Nanobody recognition of a DUF1798 domain-containing protein

A protein surface that mixes nonpolar and charged side chains poses two problems at once: a partner must shield the oily groups from water while accommodating the acids and bases beside them. The largely helical site considered here, on a DUF1798 domain-containing protein from Bacillaceae, was such a surface, and the binder was a 121-residue nanobody. All structures and binding outcomes were computed, not measured.

Target sequence: MDRLKQTTEALRALTKEAETFYIDVVKKDPAYEVDFYGKVKPFADQVQPLAQEWASLVKPFLMQHYTKLVHVSQVEQTVENLDVVAIKSFYPSSGMRRQRETFKSVTFVLDAVLEEIKHANNKTI

Starting nanobody: QVQLVESGGGLVQAGGSLRLSCAASGYTDDIDSYGWFRQAPGKEREGVAAMLSDGFLTLYADSVKGRFTISRDKGKNTVYLQMDSLKPEDTATYYCAAKLDGDSDSDYRQWGQGTQVTVSS

Predicted starting complex, target first:
Amino acid sequence: MDRLKQTTEALRALTKEAETFYIDVVKKDPAYEVDFYGKVKPFADQVQPLAQEWASLVKPFLMQHYTKLVHVSQVEQTVENLDVVAIKSFYPSSGMRRQRETFKSVTFVLDAVLEEIKHANNKTI
Amino acid sequence: QVQLVESGGGLVQAGGSLRLSCAASGYTDDIDSYGWFRQAPGKEREGVAAMLSDGFLTLYADSVKGRFTISRDKGKNTVYLQMDSLKPEDTATYYCAAKLDGDSDSDYRQWGQGTQVTVSS
Repeated sequence: MDRLKQTTEALRALTKEAETFYIDVVKKDPAYEVDFYGKVKPFADQVQPLAQEWASLVKPFLMQHYTKLVHVSQVEQTVENLDVVAIKSFYPSSGMRRQRETFKSVTFVLDAVLEEIKHANNKTI
Repeated sequence: QVQLVESGGGLVQAGGSLRLSCAASGYTDDIDSYGWFRQAPGKEREGVAAMLSDGFLTLYADSVKGRFTISRDKGKNTVYLQMDSLKPEDTATYYCAAKLDGDSDSDYRQWGQGTQVTVSS
């Protein structure tokens, strides 16, 4: 339970970090150039294993709880979207509308998981 | 800042249909997502359906999937919950909720007053 919460919160924070950088730097600064080895690769190397660990923790959790908004297929879709966040957020060629939709979709699912965790914790008291 | 008002609740027989409405007013451009929640007497509040404000992604509880549909009228700042094939276990107070863009946490912070749905057998 604690590791599930920690990984969900970490991925949420990394998604917000990528979103802020995309909007404020990548799309705003005409002098910005992609730094694959200095920025993109280290970020992706942080996100991708964390997303896999999160998926391995959240799937059993969702199977054990009666009324939940999030399903296994949405977990798998969110892992794919986290790969998009980890890479495409650093590229000016990534379209603003679709990239913003991806940030929102990831955050939306992660927030729904955090709500389910709160509900489960309150029941154990 | 944002106000939510539910309507459309009532008494309906099992197998019937009902449409709930949630009218949003105030700084509605700040709304990132909408949710419908319900609470039956003696039970904890539970999520029923949620959607991003642009409608791109929707979520449903297992117990209502295929029977309930969340939707939004872009021009009226109104969110709907179409409830079909209603069962007595759907009896609850239904709440509309909103999450604002830019919030630092995951909580729904704006809530309506609730509307009662009663499904008789």

Residues are numbered sequentially along each chain, not by an antibody convention. Each trial mutated the running best, initially the starting nanobody.

Trial 1. Asp107→Ser in CDR3 merited attention because it improved predicted binding. The aspartate had formed a salt bridge with target Lys118 but lay near the like charge of target Glu115. Serine hydrogen-bonded to Lys118, probably preserving a useful contact without the repulsion. The mutation was kept.

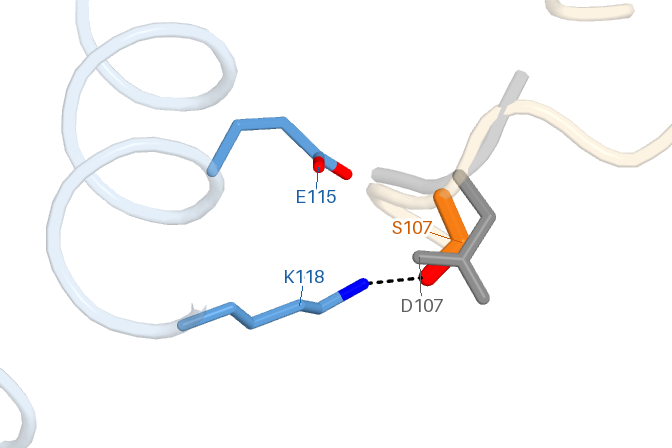
Asp107→Ser beside target Glu115 and Lys118, with the old side chain gray, the new one orange and target residues blue. Here and below, any dashes link polar atoms that lie close in one sampled model; some don't hold up in repeat predictions, and the text doesn't count them.

Trial 2. Predicted binding by the Asp105→Pro variant trailed that of the running best. This CDR3 aspartate had only grazed target Arg12, yet the variant could not be placed reliably. Proline restricts the backbone and may have disturbed the loop. It was discarded.

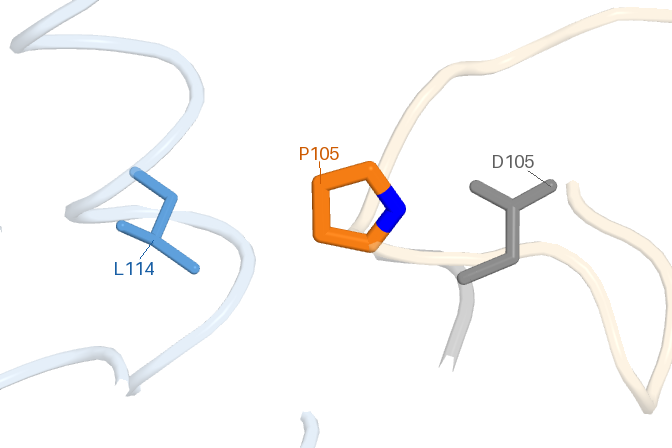
Asp105→Pro, shown with target Leu114.

Trial 3. Following Leu57→Met in CDR2, the target was predicted to be bound better than by the running best. Leucine had rested against target Ser105 and Phe108. Methionine retained both and reached Val109, suggesting that its longer, flexible chain covered the nonpolar patch more fully. It was carried forward.

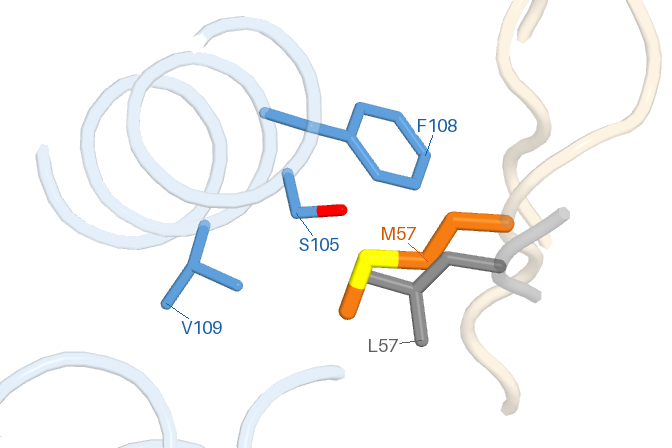
Leu57→Met, with target Ser105, Phe108 and Val109.

Trial 4. Phe56→Ser in CDR2 was roughly neutral for predicted binding. The ring had lain against target Glu101, whereas serine made no lasting contact, so that packing apparently contributed little. The running best retained Phe56.

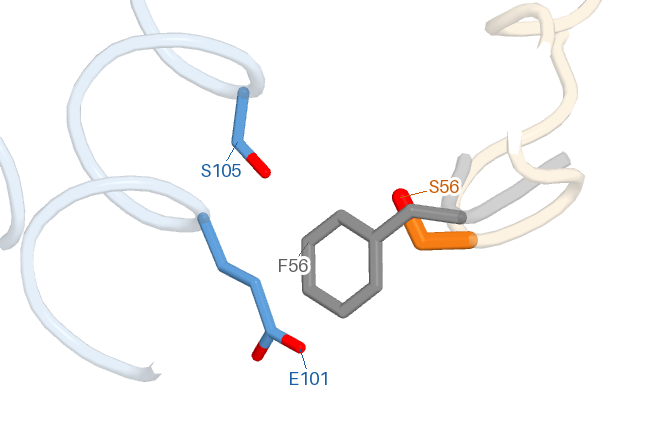
Phe56→Ser, with target Glu101 and Ser105.

Trial 5. Ile31→Val, Met51→Thr and Ser106→Phe were notable for jointly improving predicted binding, and all were kept. In CDR3, Ser106 had touched target Asp111 and Leu114; phenylalanine extended this to Glu115 and Lys118, whose carbon stems can support a ring. Position 31 in CDR1 remained out of steady contact, and position 51 in CDR2 still only brushed target Phe108. Binder Ser107 gained a hydrogen bond to target Glu115, while binder Asp62 lost its salt bridge to Lys68. The new ring was a plausible contributor but was never tested alone.

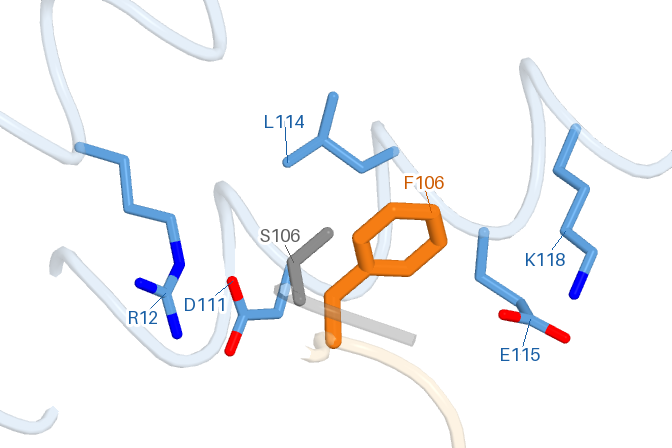
Ser106→Phe, with target Arg12, Asp111, Leu114, Glu115 and Lys118.

Trial 6. Modelled binding by the Ser104→Thr variant resembled that of the running best. This CDR3 serine had no steady partner, and threonine barely reached target Arg12, seemingly too little to matter. It was not adopted.

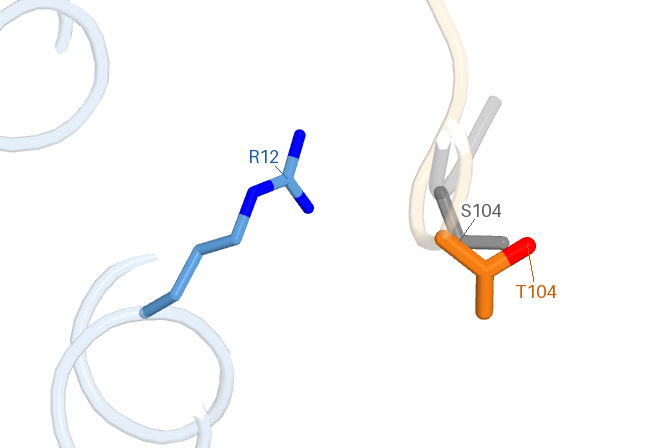
Ser104→Thr, with target Arg12.

Trial 7. Following Ser33→His, Leu52→Thr and Phe56→Leu, predicted binding fell far below that of the running best, and the set was rejected. Ser33 in CDR1 and Leu52 in CDR2 had both contacted target Phe108, with Leu52 also meeting Lys104, while Phe56 had met target Glu101. No dependable pose emerged. Crowding by histidine or lost leucine packing could have been responsible, but the effects were not separated.

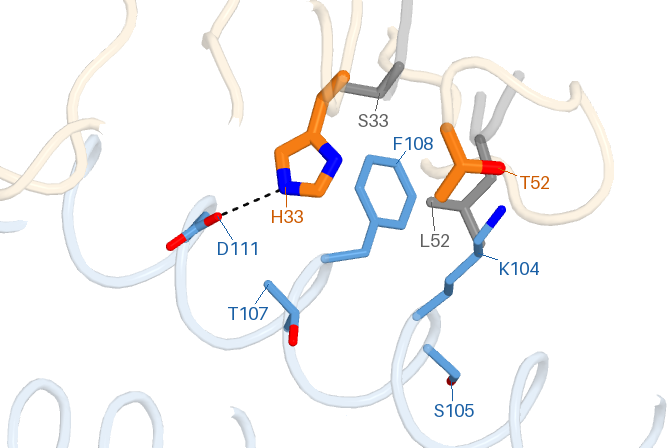
Leu52→Thr and Ser33→His, with target Lys104, Ser105, Thr107, Phe108 and Asp111.

Trial 8. Asp54→Gln with Thr58→Gly, both in CDR2, was a heavy loss for predicted binding and was dropped. Asp54 had by then formed a salt bridge with target Lys104, and Thr58 had skimmed target Gln74 and Phe108. The variant's placement was uncertain, leaving the lost charge and a backbone loosened by glycine as possible causes.

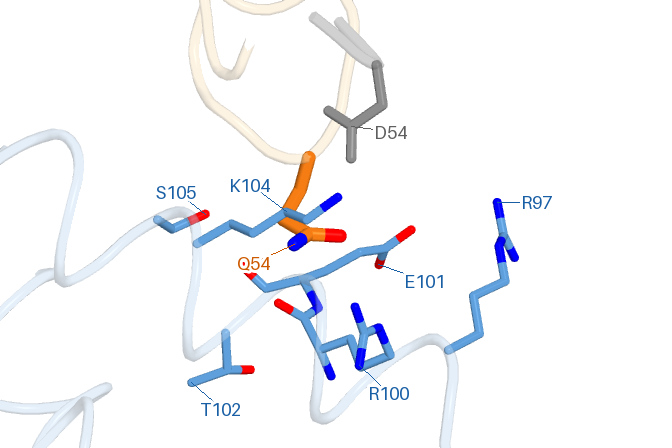
Asp54→Gln laid onto the earlier design's pose, with target residues including Glu101 and Lys104.

Trial 9. Leu59→Lys with Asp101→Pro merited attention because it severely impaired predicted binding. Leu59 in CDR2 had nestled against target Leu69 and Phe108, while Asp101 in CDR3 had no stable contact. The variant gave no trustworthy complex and was discarded. Burying a charge on that oily patch would be costly, although proline might also have distorted CDR3.

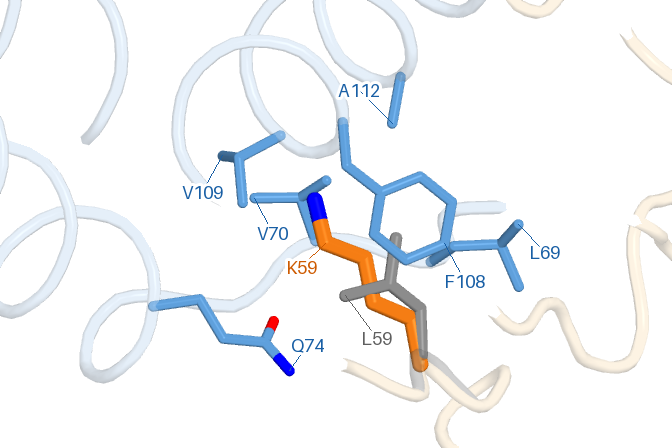
Leu59→Lys laid onto the earlier design's pose, with target residues including Leu69, Gln74 and Phe108.

Trial 10. Computed binding by the variant bearing Ala50→Tyr and Phe56→Arg in CDR2 lagged far behind that of the running best. Tyrosine kept alanine's contact with target Phe108 and added Leu69. Arginine added a salt bridge to the existing contact with target Glu101, but approached the like charge of target Arg97. Despite further gains elsewhere, binder Ser33, Asp54 and Tyr60 lost their respective interactions with target Phe108, Lys104 and His71. The larger side chains may have displaced the interface, and neither was kept.

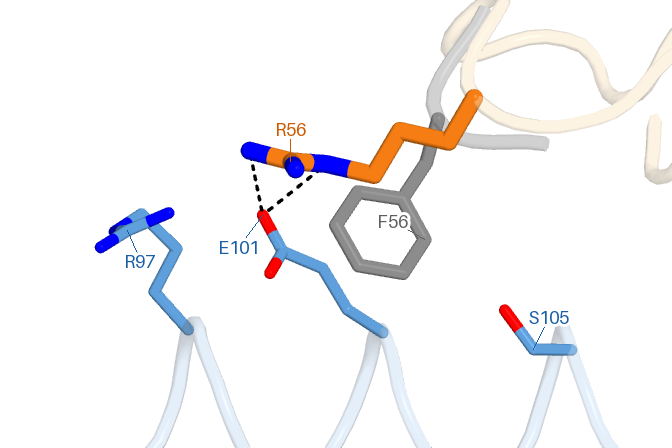
Phe56→Arg, with target Arg97, Glu101 and Ser105.

Trial 11. After Thr51→Ala and Phe56→Tyr in CDR2, the target was expected to be bound worse than by the running best. Position 51 still grazed target Phe108, and position 56 still lay against target Glu101, so the contacts did not explain the decline. Both mutations were set aside.

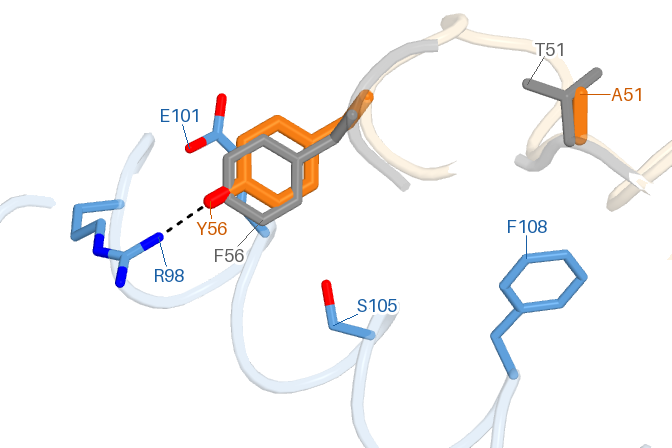
Phe56→Tyr and Thr51→Ala, with target Arg98, Glu101, Ser105 and Phe108.

Trial 12. Asp54→Ser with Asp101→Glu was a win for predicted binding and became the running best. In CDR2, position 54 exchanged its salt bridge with target Lys104 for a hydrogen bond to target Glu101, so that bridge was evidently dispensable here. In CDR3, the binder's new glutamate formed a salt bridge with target Arg100, where the shorter aspartate had found no partner. Binder Asp62 also gained contact with target Tyr66. Better placement of negative charge was a likely explanation, though neither mutation was isolated.

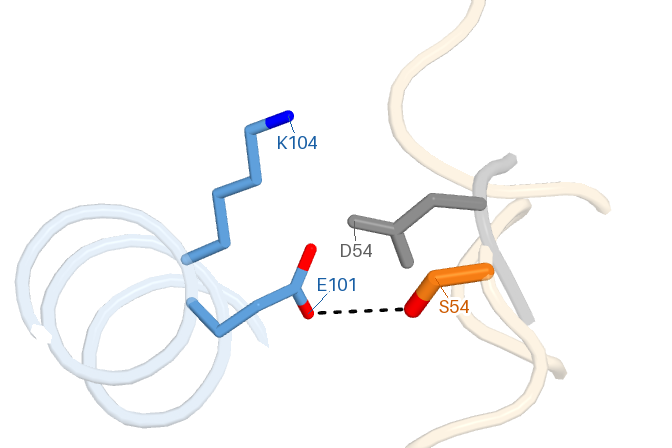
Asp54→Ser, with target Glu101 and Lys104.

Trial 13. Leu52→Gly in CDR2 was notable for greatly weakening predicted binding. Leucine had spanned target Lys104, Ser105 and Phe108, and without it no reliable pose was found. Removing the side chain probably left a central gap and may have loosened the loop. Leu52 stayed.

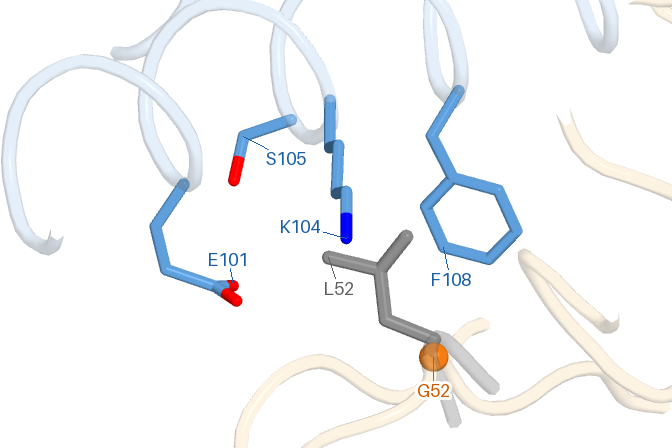
Leu52→Gly laid onto the earlier design's pose, with target Glu101, Lys104, Ser105 and Phe108.

Trial 14. Predicted binding by the variant with Ser107→Tyr and Tyr108→Phe in CDR3 fell far short of the running best. Ser107 had hydrogen-bonded to target Glu115, and Tyr108 had lightly touched target Phe108 and Glu115; neither replacement held a steady contact. New contacts appeared elsewhere, including binder Phe106 against target Leu69, while binder Ala50 left target Phe108 and binder Tyr60 lost its hydrogen bond to His71. This suggested a shifted pose. The pair was rejected.

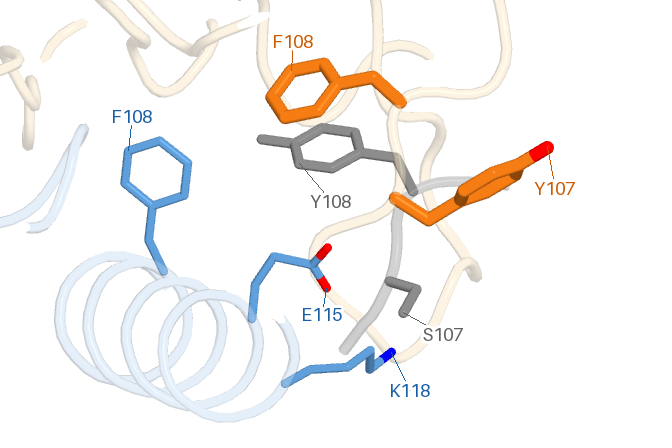
Ser107→Tyr and Tyr108→Phe, with target Phe108, Glu115 and Lys118.

Trial 15. Following Ala50→Trp in CDR2, modelled binding was far worse than that of the running best. Alanine's methyl group had fitted against target Phe108, whereas the variant could not be positioned with confidence. There was probably no room for an indole ring, consistent with the earlier tyrosine variant. Ala50 was retained.

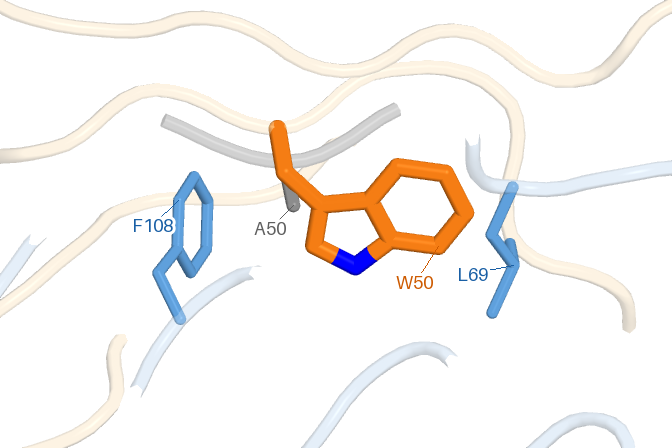
Ala50→Trp, with target Leu69 and Phe108.

Trial 16. Phe56→Ser with Ser104→Thr was a win for predicted binding, and both were kept. Phe56 in CDR2 had by now only brushed target Glu101 and Ser105, whereas serine hydrogen-bonded to that glutamate. In CDR3, position 104 went from grazing target Arg12 to a backbone hydrogen bond with it, and binder Asp105 gained one too. Binder Asp32 met target Lys104, while binder Asp62 lost packing against Tyr66 and His71. Each mutation had been neutral alone, so the benefit presumably depended on their pairing or on intervening changes.

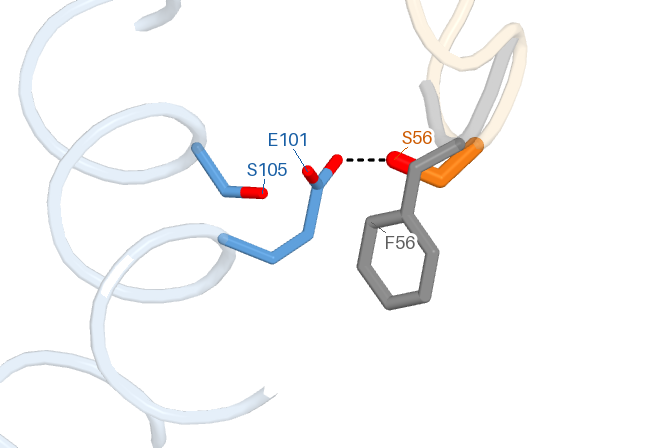
Phe56→Ser, with target Glu101 and Ser105.

The design from trial 16 was the overall best, with a confidently modelled interface and far better predicted binding than the start. It carried Ile31→Val, Met51→Thr, Asp54→Ser, Phe56→Ser, Leu57→Met, Asp101→Glu, Ser104→Thr, Ser106→Phe and Asp107→Ser.

Final nanobody: QVQLVESGGGLVQAGGSLRLSCAASGYTDDVDSYGWFRQAPGKEREGVAATLSSGSMTLYADSVKGRFTISRDKGKNTVYLQMDSLKPEDTATYYCAAKLEGDTDFSYRQWGQGTQVTVSS

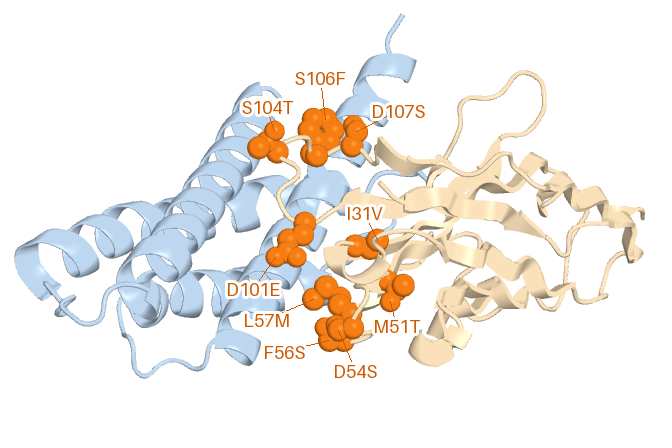
The final complex, with the target pale blue, the binder pale orange and side chains differing from the start as orange spheres.

The predictions favored a close-fitting enclosure for target Phe108, built from small binder residues at 33 and 50, leucines at 52 and 59, and methionine at 57. Binder Phe106 extended the packing toward target Leu114. Around this core they favored small hydrogen-bonding groups, with serines at 54 and 56 facing target Glu101 and serine at 107 facing target Glu115. Binder Asp32, Lys99 and Glu101 paired with target Lys104, Asp111 and Arg100, respectively, while framework Tyr60 and Asp62 held the target loop at His71, and binder residues 104 and 105 engaged Arg12.

The predictions disfavored bulky rings at 50, removal of the side chain at 52 and proline at 105. Lysine at 59 and tyrosine at 107 were also suspect, although each was seen only alongside another mutation.